# Substitutions in a nanobody against a MerR family regulator

A lone phenylalanine was the only aromatic residue in a mostly helical, glutamate-rich site on the target, a MerR family transcriptional regulator from Bacillota. All structures and binding outcomes here were computed, and none was measured in an experiment.

Target sequence: MSTIKEVSAESGISPYTLRYYEREGILPGVKRDPSGNRLYDEESLEWLNFILALRSTGMPLAKIKEYVDLYREGESTLKKRKQMMLEHKKKVEKDLAETYRYLEQINYKLALYDLQEKGAFLKLP

Starting nanobody: QVQLQESGGGLVQPGSSLRLSCAASGFLFTFYYMAWVRQAPGKGPEWVSSISRAGGKTWYATSVKGRFSISRDNPSKTLYLQMNSLRPEDSAVYYCARLWYSFFLYQIDYRGQGTQVTVSS

Predicted starting complex, target first:
């Protein structure tokens, strides 16, 4: 069992955020000691790790909560959970394509600077 | 600073047993899954075994299942590998490793300096 201070130090997640995840139902199963202090057992740490992994892919907290709720309903939601991941994959692929387009615009501007340095083009901002 | 120090290796005959130990310091030991990884000369690293934070779940490579047993003692911050029925192909440097959950799987983020195990007649 780990305290909120220990979990915060090891995970880099603020105690405020850990309390927020519990309050919003994103992080289930947080226990309490007799004094009311939060305790994180093996299961709650597995949930925290999984939530952080989803966050690292850019999944919004609302979607993470939806995923957690579906998982806790059991095996009957397996296909829906897979579908949520497929939809998130498509969003990440779309964002990647947009970022690549921005990179192409930057490369074009850099090419214009190269021409300007050679004296072959108008001075531009 | 994270430190992992392996011990208990040596030169033994085939069929012998060895017990490896790994002393951990510089981090909250009970927060992490732990593992043993081995590397024979001229080969890449090979995962051997892993253990959950409380020790309630254990995993083994097929090559060692039934012969090796991983355990941990959280109060003493120590990881163990009991190796029975040793074979020449078990000869390698054995590393204690800390596992971190990233990208939906547990990955090694720190390992020790290793302890040599040699099984030879």
């Amino acid at each position: 069992m780990s305290t909120i201070k220990e979990v915060s130090a090891e995970s880099g997640i603020s105690p405020y955020t850990l309390r927020y995840y519990e309050r919003e139902g994103i992080l289930p199963g947080v226990k309490r000691d007799p004094s009311g202090n939060r305790l994180y057992d093996e299961e709650s740490l597995e949930w925290l790790n999984f939530i952080l992994a989803l966050r690292s892919t850019g999944m919004p907290l609302a979607k993470i909560k939806e995923y957690v709720d579906l998982y806790r309903e059991g095996e009957s939601t397996l296909k829906k959970r897979k579908q949520m991941m497929l939809e998130h994959k498509k969003k990440v692929e779309k964002d990647l394509a947009e970022t690549y387009r921005y990179l192409e615009q930057i490369n074009y501007k850099l090419a214009l600077y190269d021409l300007q340095e050679k004296g072959a083009f108008l001075k531009l901002p | 600073q994270v430190q992992l120090q392996e011990s208990g290796g040596g030169l033994v005959q085939p069929g012998s047993s060895l017990r490896l130990s790994c002393a951990a310091s510089g981090f909250l030991f009970t927060f992490y899954y732990m593992a043993w990884v081995r590397q024979a000369p001229g080969k890449g690293p090979e995962w051997v075994s892993s253990i959950s934070r409380a020790g309630g779940k254990t995993w083994y490579a097929t090559s060692v299942k039934g012969r090796f047993s991983i355990s941990r003692d959280n109060p003493s911050k120590t990881l163990y590998l009991q190796m029975n029925s040793l074979r020449p192909e078990d000869s390698a440097v054995y590393y204690c490793a800390r596992l971190w959950y990233s990208f939906f799987l547990y990955q090694i983020d720190y390992r020790g300096q290793g302890t040599q195990v040699t099984v030879s007649s």

Numbering runs sequentially along each chain, without an antibody scheme. At the start, the nanobody's CDR1 lay against target E10, CDR2 met target E42 and E46, and CDR3 covered that phenylalanine, F50. Each variant was compared with its parent, the best design up to that point.

## R53H+G56S

This variant was predicted to bind more tightly and became the parent. In CDR2, H53 gave up the arginine's salt bridges to target E42 and E46 but still rested against both, keeping a backbone hydrogen bond to E42. S56 added a hydrogen bond to E42 where glycine had made no lasting contact. Close polar contacts may have outweighed the lost charge, though neither substitution was tested alone.

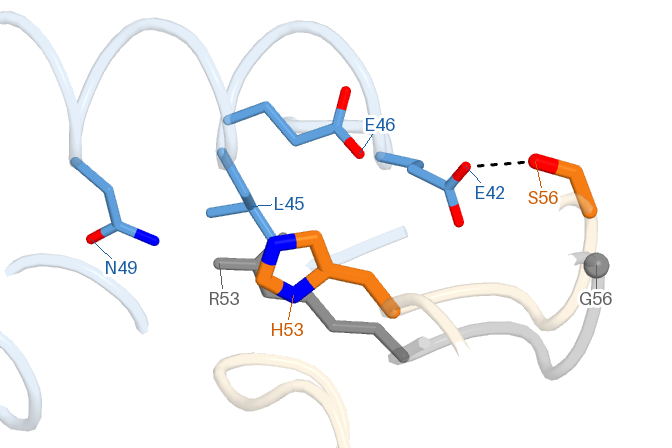
R53H+G56S near target E42, L45, E46 and N49, with old side chains in gray, new ones in orange and target residues in blue. Only one of the repeated predictions is pictured each time, with dashes for its possible hydrogen bonds; a bond that most other predictions lack is treated as absent in the text.

## Y32H+H53M+A54R

These substitutions brought a large predicted loss. In the parent, Y32 hydrogen-bonded to target E10, while H53 and A54 held target E42 through their backbones. The variant could not be placed reliably on the target. A shorter ring may have missed E10, or arginine may have crowded the loop around E42.

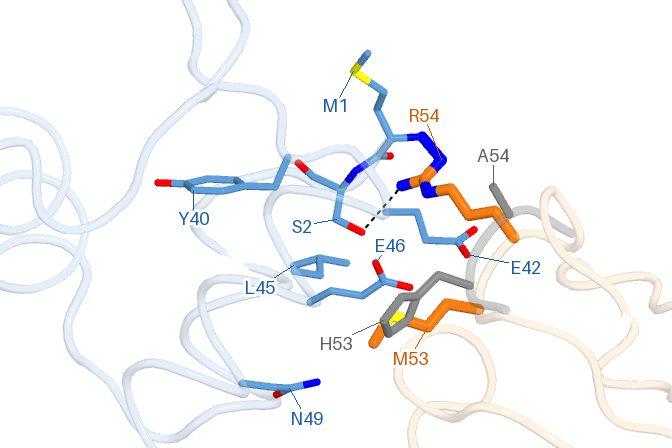
H53M+A54R near target S2, Y40, E42, L45 and E46.

## F27S+Y33F+S56K

The variant was far inferior by the score, and its binding geometry was uncertain. Binder F27 had only grazed target E10, but Y33 and S56 had hydrogen-bonded to target E46 and E42, respectively. Removing their hydroxyls plausibly cost more than a lysine could recover from the acidic surface.

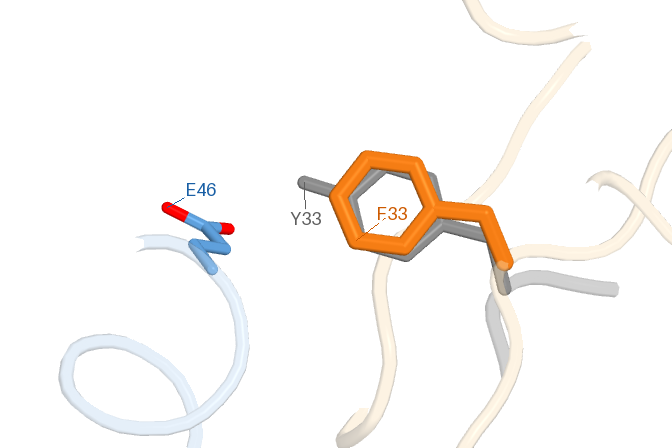
Y33F beside target E46.

## F31H+H53L+F104L

This combination was expected to hurt badly. Binder F31 had lain against target E10, S11 and L45, H53 against E42, L45 and E46, and F104 against F50, A53, L54 and T57. No dependable complex emerged, so poorer hydrophobic coverage and the loss of a polar ring beside the glutamates were only possible causes.

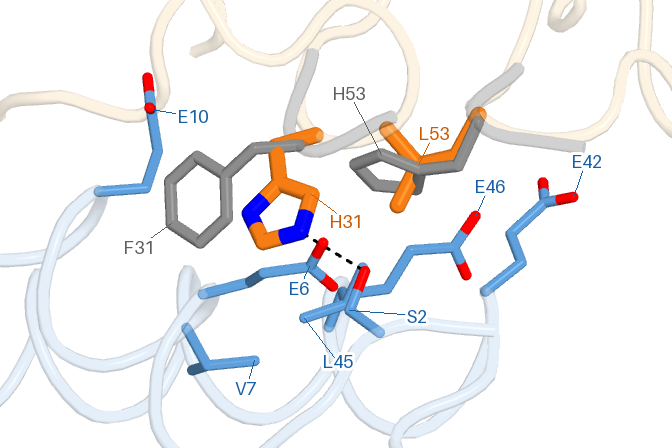
F31H+H53L near target E10, E42, L45 and E46.

## F31D+Y101R

Much weaker binding was predicted, with no convincing arrangement of the two proteins. Charged side chains replaced binder F31 and Y101, the latter having covered target N49, F50 and A53. Aspartate may have been repelled by target E10, and arginine probably suited the largely nonpolar patch poorly.

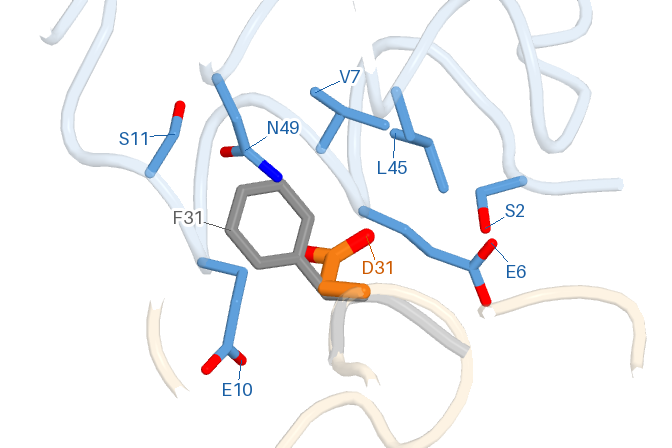
F31D laid onto the parent's pose, near target V7, E10, S11 and L45.

## Y101W

This single substitution was predicted to be severely damaging. The binder's tyrosine had fitted against target N49, F50 and A53, whereas the tryptophan variant had no trustworthy placement. Aromatic character alone was apparently insufficient, and the larger ring may not have fitted against the helix.

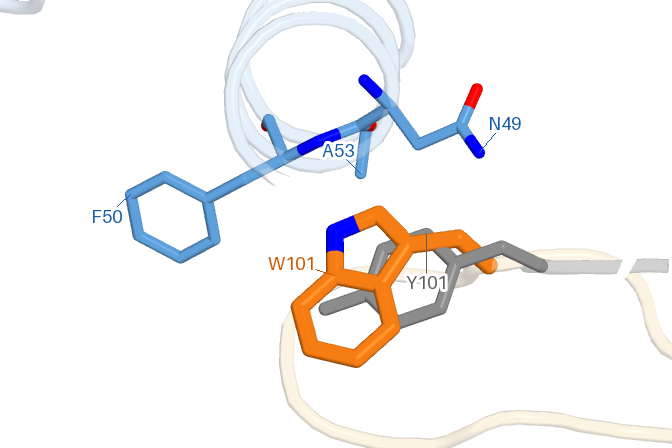
Y101W beside target N49, F50 and A53.

## W100K

Lysine was predicted to be advantageous and was carried forward. Neither side chain at this CDR3 position made a persistent contact with the target, so contacts did not explain the gain. Longer-range attraction to the acidic site was one possibility.

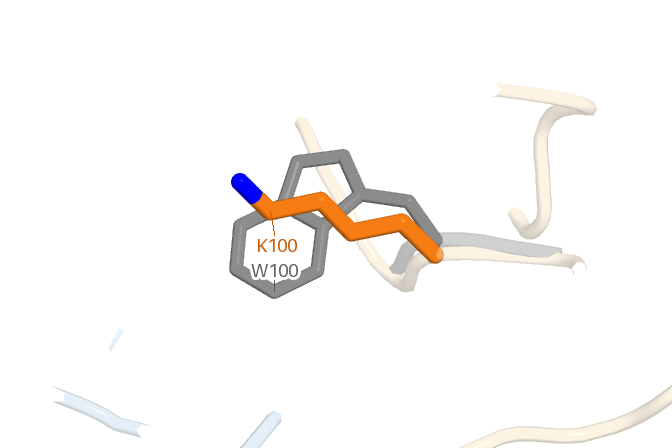
W100K, with no target residue close enough to be drawn.

## L28D

The result was a large predicted loss. Binder L28 had leaned on target E6 and E10. Aspartate stayed against E10 and kept the backbone hydrogen bond, but it lost E6 and brought a negative charge close to E10. The hydrogen bond from binder T30 to target S2 also disappeared. Leucine can lie along a glutamate's methylene groups, whereas a second carboxylate probably caused repulsion.

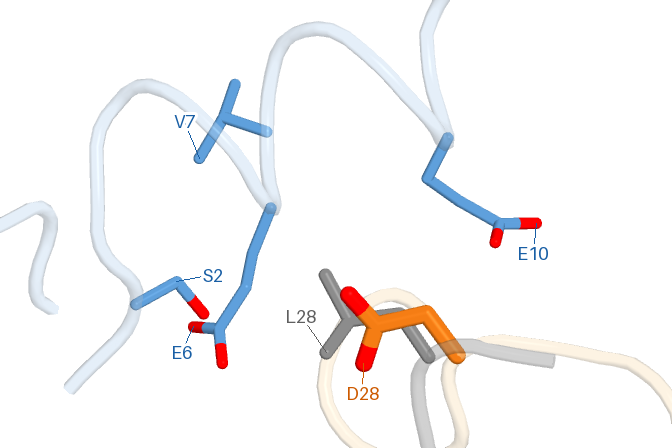
L28D near target S2, E6, V7 and E10.

## F31W+Y33H+S52R

This variant was superior by the score and became the parent. W31 kept the phenylalanine's contacts, extended to target L48, N49 and L52, and formed a backbone hydrogen bond to N49. H33 preserved the hydrogen bond to target E46. R52 exchanged serine's hydrogen bond to target E42 for salt bridges with E42, E43 and E46.

Nearby, binder G55 gained a backbone hydrogen bond to E42 as H53 lost its own and bonded to E46, and binder K57 lost a salt bridge to E46. Broader hydrophobic contact and better charge pairing both seemed likely contributors, but their shares could not be separated.

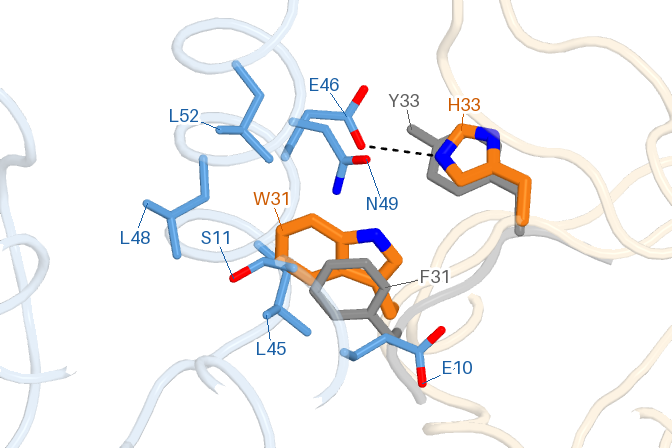
F31W+Y33H near target E10, L45, E46, L48, N49 and L52.

## F104V+Y106M

This variant was predicted to bind more weakly. V104 no longer reached the patch around target F50, and M106 lost the tyrosine's packing and hydrogen bond with target E46. Binder F103 picked up target L54 and T57, and W31 gained a hydrogen bond to target N49, perhaps compensating in part.

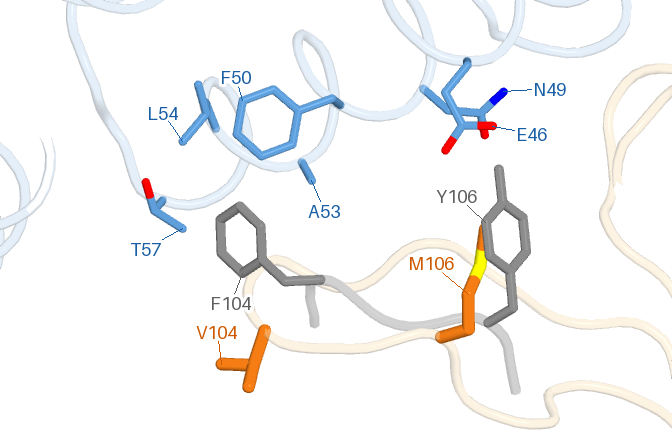
F104V+Y106M near target E46, F50, A53, L54 and T57.

## G55R

Arginine here was expected to hurt greatly. The binder's glycine had made a backbone hydrogen bond to target E42, which R55 merely brushed. Binder R52 also lost its packing against E42, and S56 its backbone bond. The loop probably relied on glycine's small size or conformational freedom more than it could profit from extra charge.

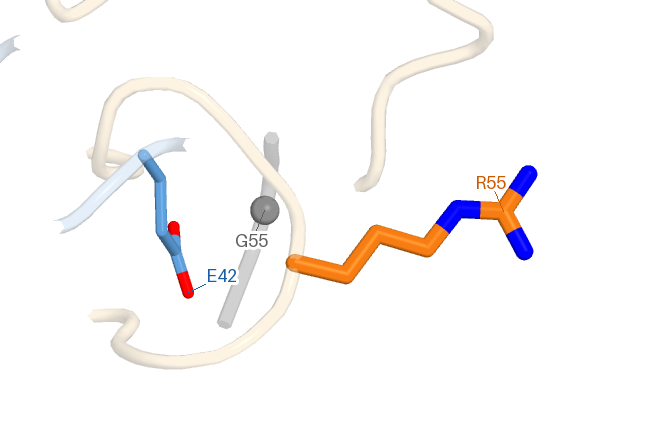
G55R beside target E42.

## L28K+T30L+H53R

By the score, this variant was far inferior, and it yielded no reliable complex. In the parent, L28 had touched target S2, E6, V7 and E10, T30 had hydrogen-bonded to S2, and H53 to E46. Leucine lacked threonine's hydroxyl, and R53, although accommodated in the starting design, may now have competed with neighboring R52.

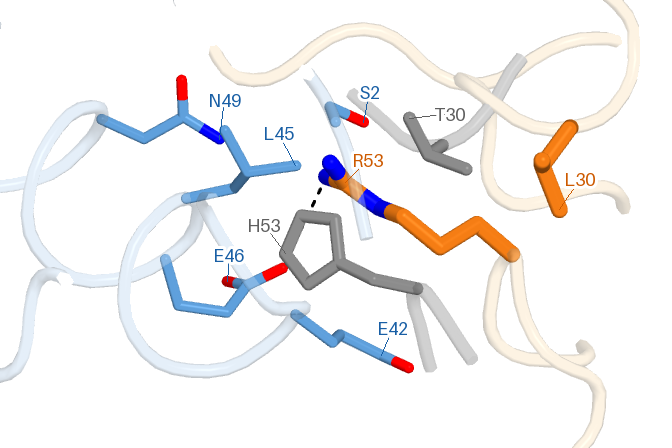
T30L+H53R near target S2, E42, L45 and E46.

## R52L+F104L

A steep predicted loss followed, leaving the binding mode unresolved. Leucine could not reproduce the salt bridges from binder R52 to target E42, E43 and E46, and it offered less surface than F104 to the patch around target F50. Either change could have been responsible.

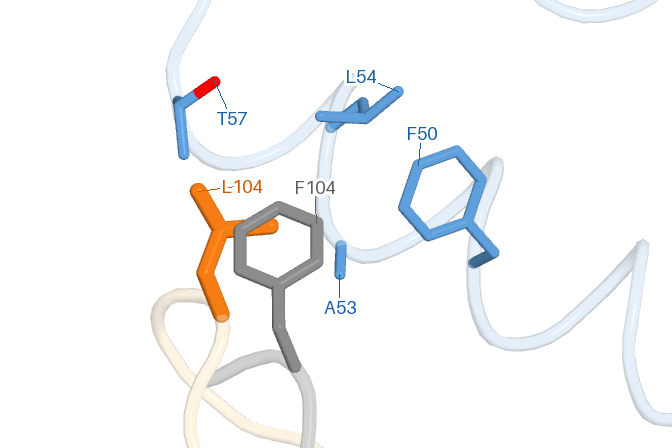
F104L beside target F50, A53, L54 and T57.

## S56Y+F104R

The pair was predicted to be highly damaging. Binder S56 had hydrogen-bonded to target E42, and F104 had covered the hydrophobic patch. Without a credible model of the complex, crowding by tyrosine and the cost of burying arginine's charge remained conjectures.

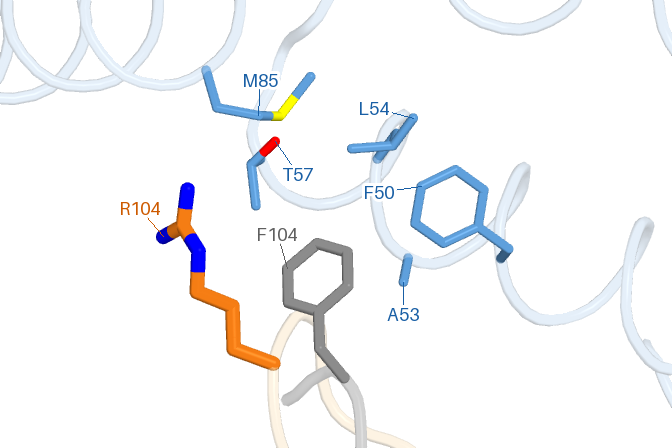
F104R near target F50, A53, L54, T57 and M85.

## R52S+Y106V

This variant was predicted to bind far more weakly and could not be positioned with confidence. It removed binder R52's salt bridges and the Y106 hydroxyl, both of which had engaged target E46. Earlier parents had accommodated S52, suggesting that valine or the combination contributed to the loss.

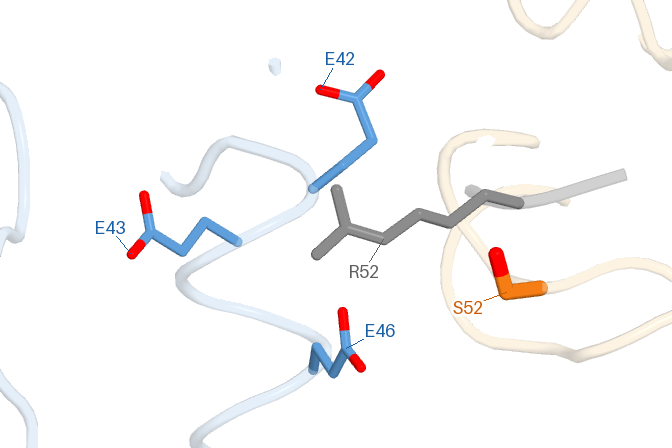
R52S beside target E42, E43 and E46.

## Y106I

Isoleucine produced a large predicted loss. Binder Y106 had rested on target E46 and hydrogen-bonded to it, whereas I106 made no stable contact. Binder H33 and H53 also lost their bonds to E46, and L28 lost target V7. New contacts from F103 to target F50 and L54, and from W31 to N49, did not make up for this. The tyrosine may have helped organize the whole network around E46.

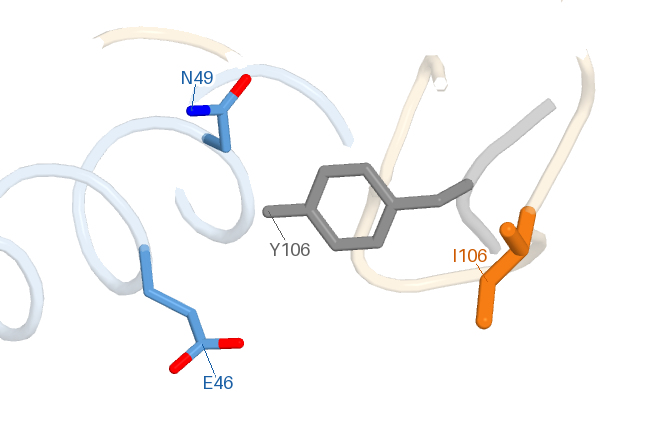
Y106I beside target E46 and N49.

## The best design and what the predictions favored

The best design carried F31W+Y33H+S52R+R53H+G56S+W100K. It was predicted to bind far more tightly than the starting nanobody, through a confidently modelled interface.

Final nanobody: QVQLQESGGGLVQPGSSLRLSCAASGFLFTWYHMAWVRQAPGKGPEWVSSIRHAGSKTWYATSVKGRFSISRDNPSKTLYLQMNSLRPEDSAVYYCARLKYSFFLYQIDYRGQGTQVTVSS

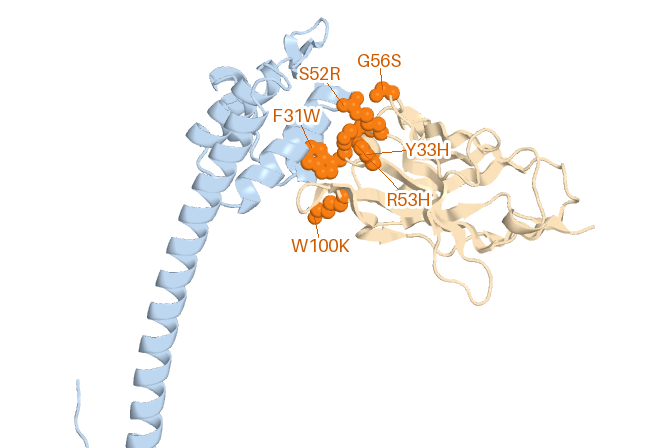
The whole final complex, with the target in pale blue, the binder in pale orange and side chains that differ from the start as orange spheres.

In CDR1, the predictions favored nonpolar L28 against target E6, V7 and E10, the hydroxyl-bearing T30 and Y32 for target S2 and E10, and a broad ring, W31, reaching target L45, L48 and L52. At the acidic cluster of target E42, E43 and E46, they favored positive R52, hydrogen bonding from H33, H53 and Y106, and small residues at binder positions 54 to 56, whose backbone held E42. Around target F50, they favored the binder's aromatic Y101 and F104, with lysine preferred to tryptophan at noncontacting position 100.

The clearest things to avoid, each tested alone, were an acidic side chain at binder position 28, a bulky replacement for G55, a larger ring at 101 and an aliphatic residue at 106. Every replacement of F104 also accompanied a predicted loss, though always alongside another substitution. Even on this acidic target, the predictions favored added positive charge only where it appeared to leave loop shape and hydrophobic packing intact.